Nanobody design against an Ezakiella HPr family phosphocarrier protein

The target is an HPr family phosphocarrier protein from Ezakiella: MIEREFTITDSIGIHARPAALLVNMVKGLGLDVEIEKNGKTAKANSLIGLMGLAAKAGDTIKVRLADGNEEALDKIMEFLKENL

The starting nanobody, numbered sequentially along its chain: QVQLVESGGGVVQPGRSLRLSCAASGSIYYLIRVGWYRQAPGKQRELVASINVHRGSTNYADSVKGRFTISRDNSKNTMYLQMNSLKPEDTAVYYCYAKILPPPDAPRAGLDDYWGQGTQVTVSS

Predicted complex (target, then binder):
Amino acid sequence: MIEREFTITDSIGIHARPAALLVNMVKGLGLDVEIEKNGKTAKANSLIGLMGLAAKAGDTIKVRLADGNEEALDKIMEFLKENL
Amino acid sequence: QVQLVESGGGVVQPGRSLRLSCAASGSIYYLIRVGWYRQAPGKQRELVASINVHRGSTNYADSVKGRFTISRDNSKNTMYLQMNSLKPEDTAVYYCYAKILPPPDAPRAGLDDYWGQGTQVTVSS
Repeated sequence: MIEREFTITDSIGIHARPAALLVNMVKGLGLDVEIEKNGKTAKANSLIGLMGLAAKAGDTIKVRLADGNEEALDKIMEFLKENL
Repeated sequence: QVQLVESGGGVVQPGRSLRLSCAASGSIYYLIRVGWYRQAPGKQRELVASINVHRGSTNYADSVKGRFTISRDNSKNTMYLQMNSLKPEDTAVYYCYAKILPPPDAPRAGLDDYWGQGTQVTVSS
């Protein structure tokens, strides 16, 4: 299991468009990815779950992969930097 | 199958202009980032200009700022590079680049980088 933190910079936070893009990306990767904010966890392949985190600009989230796929985690982090 | 097709390259004199086009087609859910890279003989491929599609922000190499402009046609998956005041040092093969998110059920799904075949731009007297 590997994880990395990300601090949201998007002024709206995790909203429908970047959430839908992340869900699409995670489904395409075929990986089990979790996002955590303040102890609340959502599967990154669940749009409703991601929106339910209510993550806003300035919030820090943890991105967690069950396996040690560093390349996939790097791609996810790059996506977050560019869209959140 | 995603394709990026460049056009507009050629041979021009210093001080003149060229406009490159790139059309993206195929299984595309969302274009994440688009841009142009170039590679001169004996040098590494370098970023020229890019657009972050979600944010709408642009990034330019210092060597082209004020001379080159990247743009997109919002009604289609086409982007452009307007190259003004061309110099001999702009001579290179120019590559269209896109970071694309295909539909999740597409063959080889997931976030990935795509490149065009390249178009030669030669600036010489």

All structures and binding effects here were computed, and none was measured.

Round 1 made I32Y/A109S in the starting design, and the predicted effect was negative. Binder I32 in CDR1 had rested on target F79, and A109 in CDR3 on target G28. The variant could not be placed reliably. Tyrosine may have been too bulky or serine too polar, but neither was tested alone.

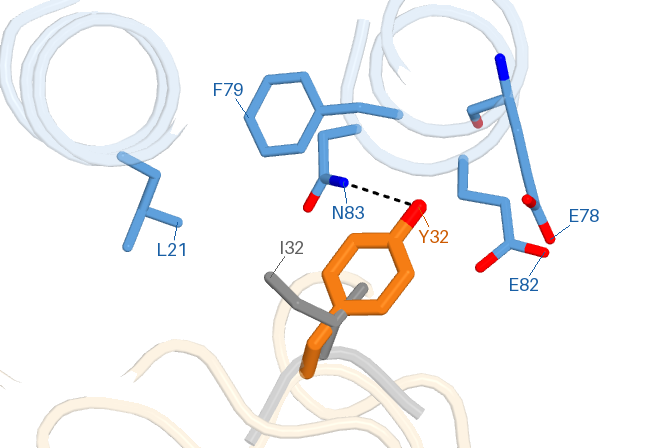
I32Y near target L21, F79 and E82, with the old side chain gray, the new one orange and target residues blue. The close-ups each come from a single predicted structure, whose polar contacts are dashed; the discussion ignores those that don't recur across predictions.

Round 2, Y29Q/L111I, scored below the starting design. In CDR1, Y29 had lain against target L21 and N24, while L111 in CDR3 had covered target M25 and F79. No dependable binding mode emerged. Glutamine gives up the aromatic surface, and isoleucine branches closer to the backbone than leucine, so either could have loosened the fit.

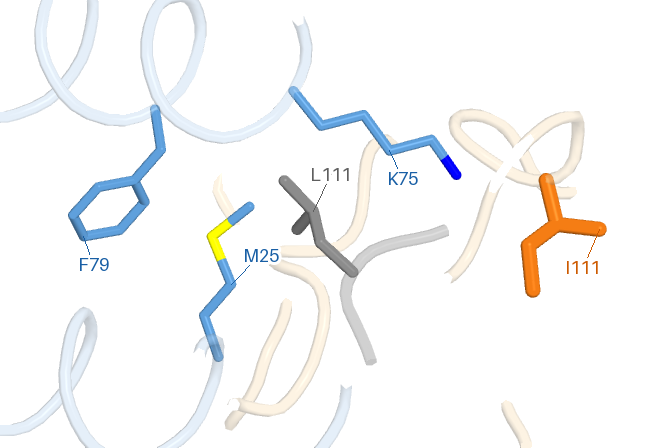
L111I laid onto the earlier design's pose, with target M25, K75 and F79.

R33K/L111S followed in round 3, with a negative predicted effect. R33 in CDR1 had formed a salt bridge with target E82. Lysine keeps the charge with less reach, while serine offers little to the hydrophobic M25 and F79. The complex was too uncertain to show which mattered.

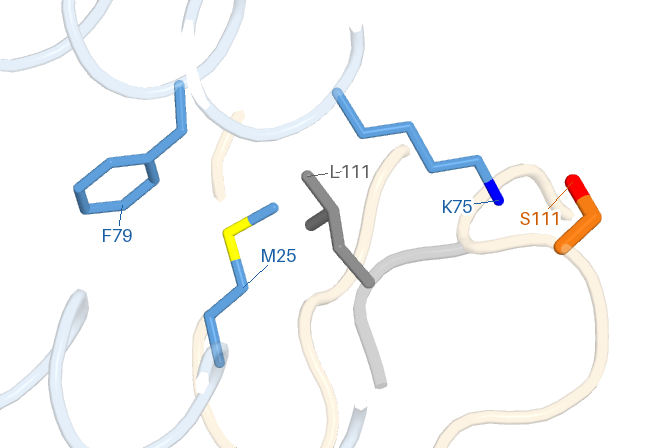
L111S overlaid on the earlier pose beside target M25, K75 and F79.

In round 4, N52S/A109G scored level with the starting design and was not kept. N52 in CDR2 had hydrogen-bonded to the backbone of target E82, and serine also bonded to that residue. G109 only grazed target G28 and L29, while binder R33 gained packing against E82. These small shifts may have balanced out.

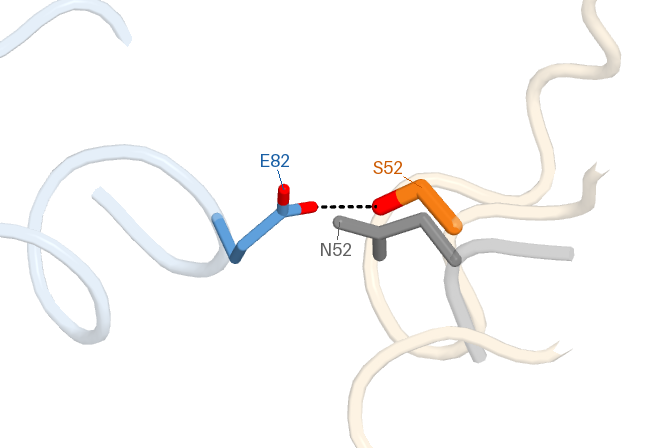
N52S beside target E82.

The predicted effect of Y29T/L101E in round 5 was negative, and the model found no trustworthy arrangement. L101 in CDR3 had sat on target L21, N24 and M25, a largely hydrophobic patch where a glutamate would probably be costly to bury. Threonine also reduced the surface that position 29 could offer L21 and N24.

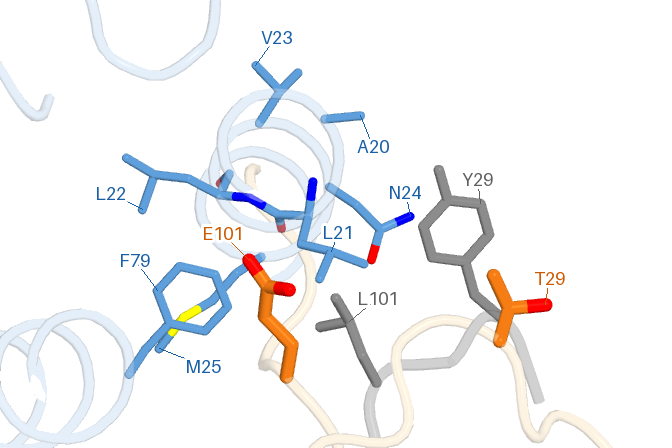
L101E and Y29T laid onto the earlier pose, with target L21, N24, M25 and their neighbors.

Round 6 tried R55N/K99T, which scored below the starting design. R55 in CDR2 had hydrogen-bonded to target T9 and the backbone of K81 and E82, and K99 in CDR3 had paired with target E78. The variant's placement was uncertain. Removing two positive charges facing an acidic surface was a plausible cause.

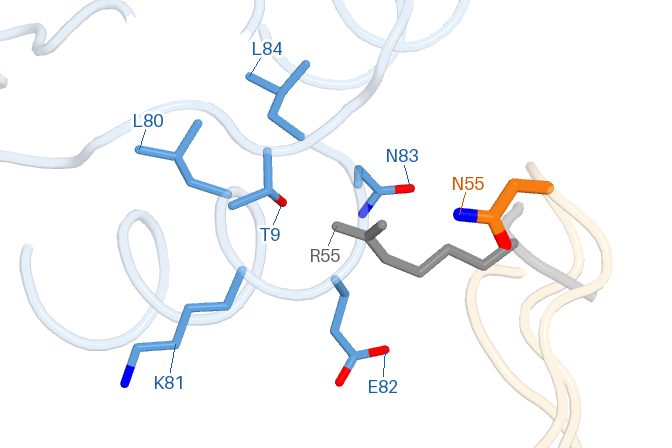
R55N among target T9, K81, E82 and N83.

For K99A/L111V in round 7, the predicted effect was negative. Alanine cannot make the salt bridge to target E78, and valine has less reach than leucine toward M25 and F79. Without a reliable complex, the two possible costs could not be separated.

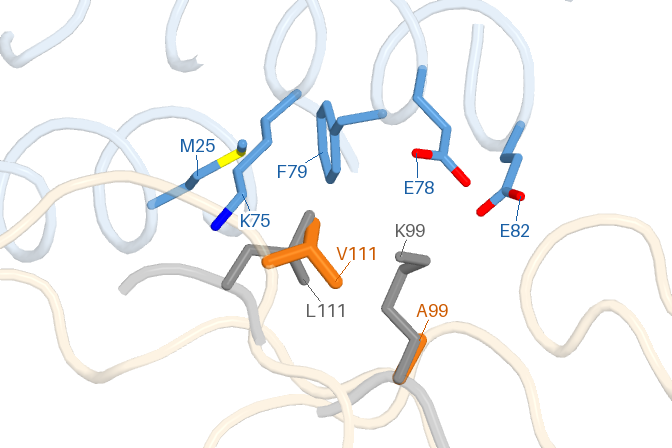
L111V and K99A overlaid on the earlier pose, near target M25, E78 and F79.

Round 8 introduced V53S/P104V, which scored above the starting design and became the running best. Neither valine nor serine at CDR2 position 53 touched the target consistently, and V104 in CDR3 met target N24 and K27 just as proline had. Binder R55 lost its bond to the E82 backbone. The contacts did not explain the gain.

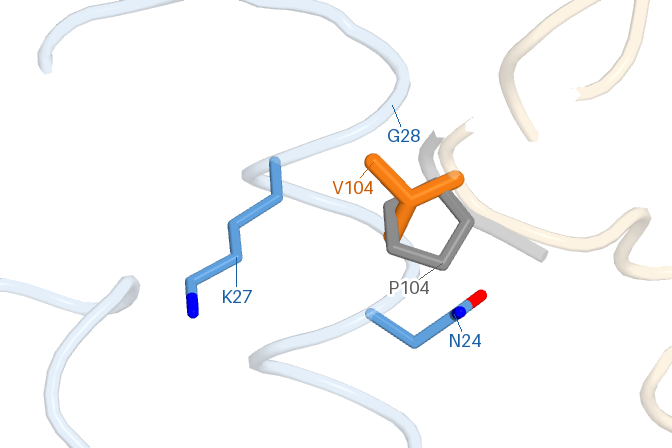
P104V beside target N24, K27 and G28.

On that new background, I32F/N52G had a negative predicted effect in round 9. I32 had been nestled against target F79 and E82, with N52 hydrogen-bonding to E82. No convincing pose remained. Glycine removes the bonding side chain, and phenylalanine, like tyrosine earlier, may have crowded position 32.

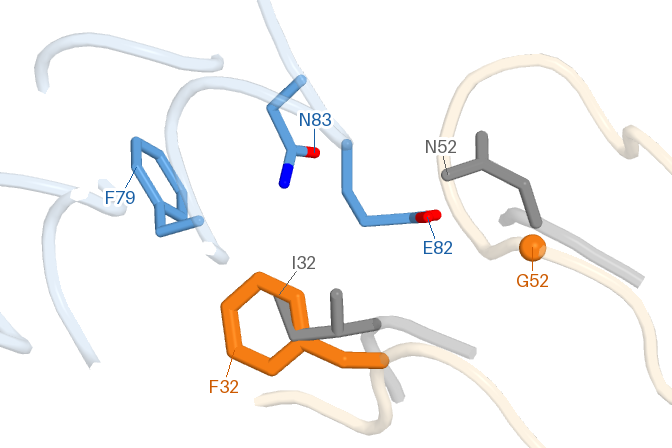
I32F and N52G with target F79, E82 and N83.

R33L/R55T, in round 10, scored far below the running best and gave no reliable complex. Leucine cannot keep the salt bridge from R33 to target E82. Because R55 only brushed target T9, D10, S11 and L84 in the running best, the lost bridge seemed the likelier cause, although it was not isolated.

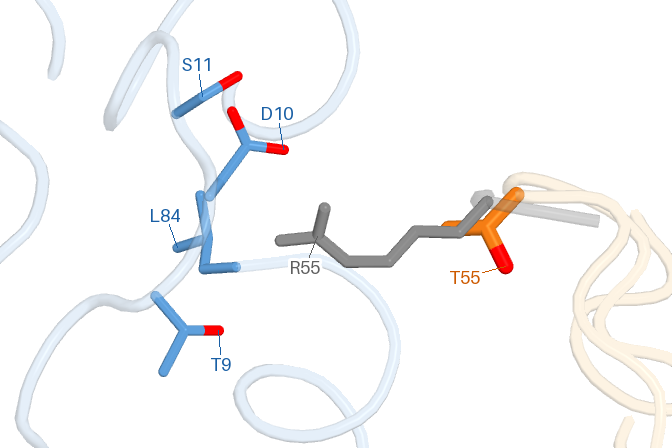
R55T laid onto the earlier pose near target T9, D10, S11 and L84.

Round 11 made Y29L/H54V, and the predicted effect was positive, so both mutations were carried forward. L29 kept the contact with target N24 but not L21. In CDR2, H54 had hydrogen-bonded to target D10 and the N83 backbone, whereas valine packed against P18 and N83. Elsewhere, binder Y30 gained a hydrogen bond to target R17, R55 settled against N83, K99 shifted its packing from E78 to E82, and I32 left F79. Nonpolar packing may have suited position 54 better, though the gain belonged to the pair.

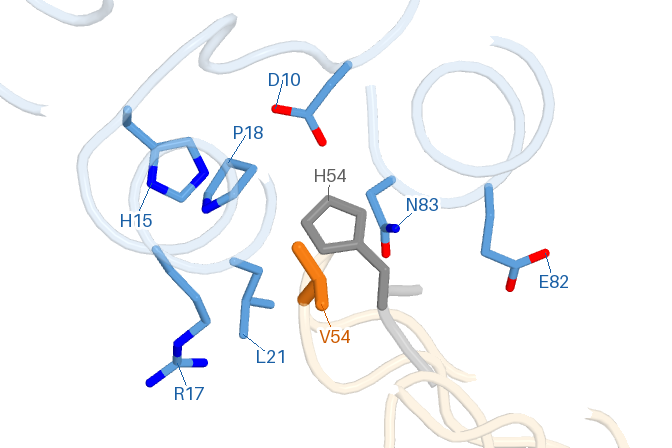
H54V surrounded by target D10, R17, P18 and N83.

With I32D/R55K in round 12, the design scored far below the running best and could not be positioned reliably. I32 had touched target E82, so aspartate probably brought like charges together. Lysine was also unlikely to reproduce arginine's spread of hydrogen bonds to target T9, K81 and E82.

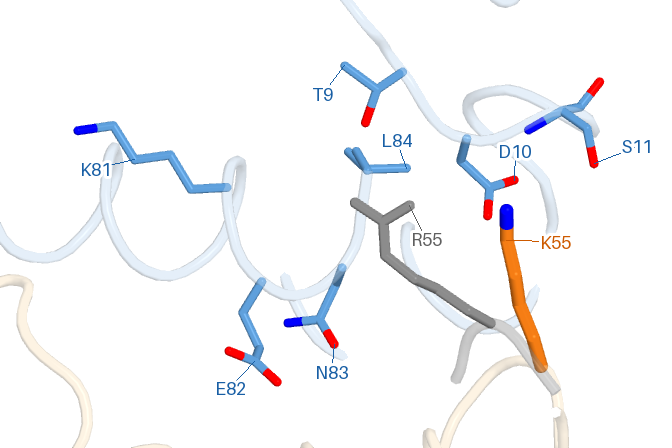
R55K overlaid on the earlier pose, with target T9, K81, E82 and N83.

Y30R/L101T had a strongly negative predicted effect in round 13. Y30 in CDR1 had bonded to target R17 and leaned on L21, and L101 had covered L21 and M25. The resulting pose was uncertain, but arginine could repel R17, and threonine would cover less of the hydrophobic patch.

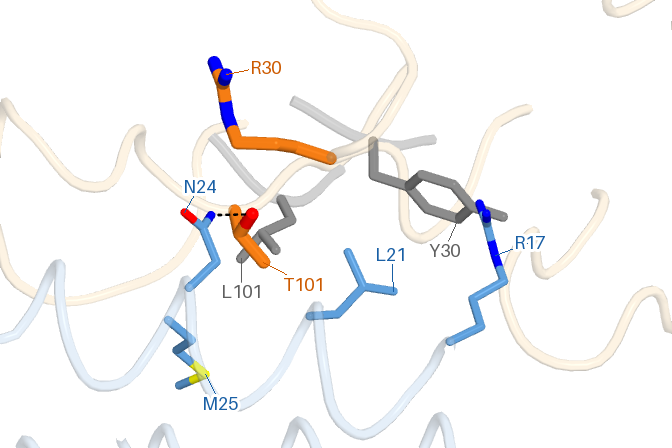
L101T and Y30R near target R17, L21, N24 and M25.

Round 14, Y30F/S53P, scored far below the running best, with no dependable binding mode. Phenylalanine lacks the hydroxyl that probably linked Y30 to target R17. By this stage the backbone of binder S53 also bonded to R17, and proline may have distorted that part of CDR2.

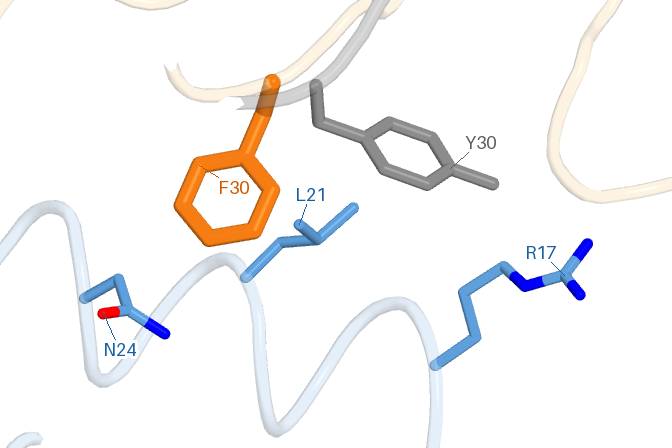
Y30F laid onto the earlier pose beside target R17, L21 and N24.

In round 15, N52R/R55I had a strongly positive predicted effect and became the running best. N52 had bonded to target E82, whereas R52 formed a salt bridge with D10 and a hydrogen bond to the K81 backbone. I55 gave up arginine's bonds to T9, K81 and E82 and packed on D10 and N83. Binder I32 also gained contact with N83, and V54 with R17. In effect, the arginine moved within CDR2. Its new charge pairing may have freed position 55 for packing, though neither mutation was tried alone.

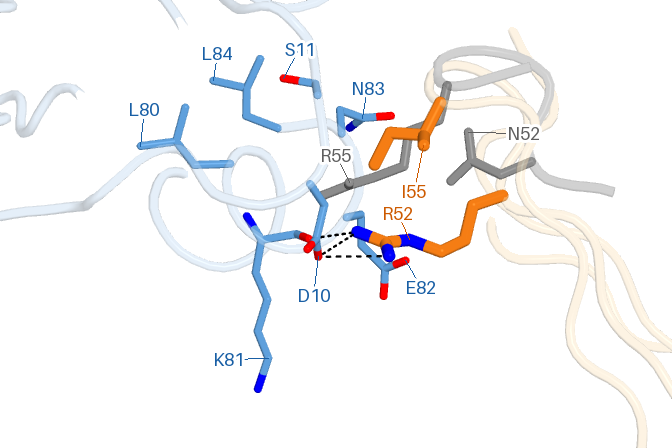
R55I and N52R among target D10, K81, E82 and N83.

P103L/D105G scored below that design in round 16. Neither CDR3 position held a lasting target contact before or after. However, binder V104 slid from target N24 and K27 to G28, and A109 left target L29. New contacts from K99 to E78 and from the L111 backbone to K75 apparently did not compensate. Removing a proline and adding a glycine may have loosened the loop.

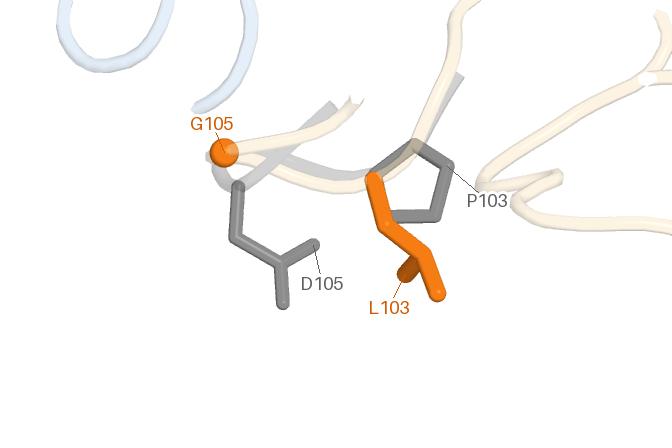
P103L and D105G, with no target residue close enough to draw.

Round 17 tested G110I/D112N in CDR3, and the predicted effect was negative. G110 had only skimmed target M25 and K75, and D112 had no stable contact. I110 now pressed on K75 and N112 grazed it. The L111 backbone gained a bond to K75, but A109 lost its own bond there and its contact with target L29, and L111 left E82. The added contacts seemed to come at their neighbors' expense.

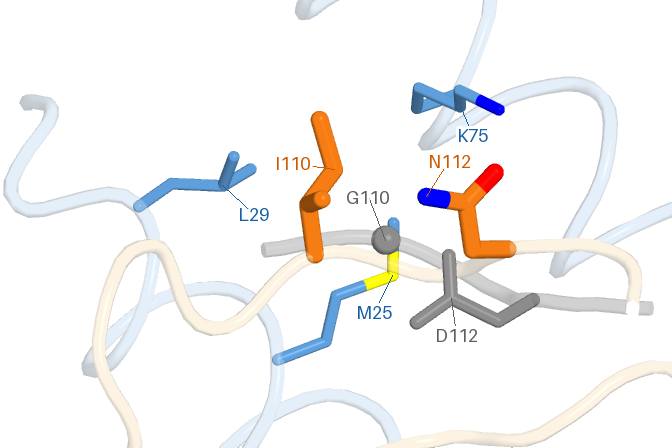
G110I and D112N near target M25, L29 and K75.

Y30K/L111V scored far below the running best in round 18. Y30 had been lying against target R17 and L21, and L111 against E78, F79 and E82. The model could not place the variant with confidence. Lysine would put a positive charge beside R17, and valine would probably underfill the leucine's site.

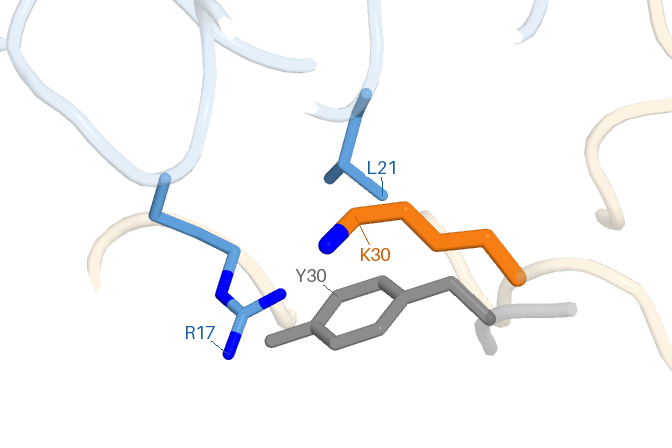
Y30K overlaid on the earlier pose with target R17 and L21.

The best design overall came from round 15 and carried Y29L/N52R/V53S/H54V/R55I/P104V. It scored far above the start, with a moderately confident predicted interface.

Its sequence: QVQLVESGGGVVQPGRSLRLSCAASGSILYLIRVGWYRQAPGKQRELVASIRSVIGSTNYADSVKGRFTISRDNSKNTMYLQMNSLKPEDTAVYYCYAKILPPVDAPRAGLDDYWGQGTQVTVSS

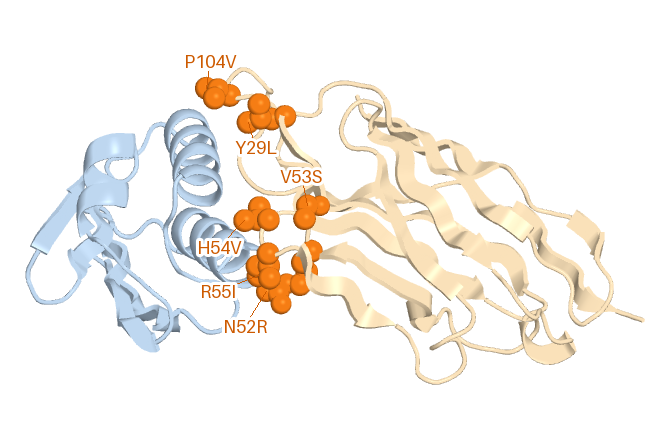
The whole final complex, with the target pale blue, the binder pale orange and side chains that differ from the start as orange spheres.

The predictions favored a binder that covered this target's helical surface with nonpolar side chains and met its acidic residues with positive charges. The charged pairs were binder R52 with target D10, R33 with E82, and K99 with E78. The main packing came from binder Y30 on target R17 and L21, L101 on L21 and M25, and L111 around F79. Aliphatic residues completed the interface: binder L29 and V104 at target N24, and I32, V54 and I55 around N83, with V54 also reaching P18. A small A109 lay against target L29, its backbone bonded to K75.

The predictions disfavored aromatic or acidic residues at binder position 32, polar ones at 101, and every replacement tried for Y30, R33, K99 or L111. They also went against the paired mutations at 103 and 105 and at 110 and 112, which shifted neighboring CDR3 contacts. Since mutations always came in pairs, each of these preferences is an inference. Binder D113 remained close to the like-charged target E78, a possible liability that no round tested.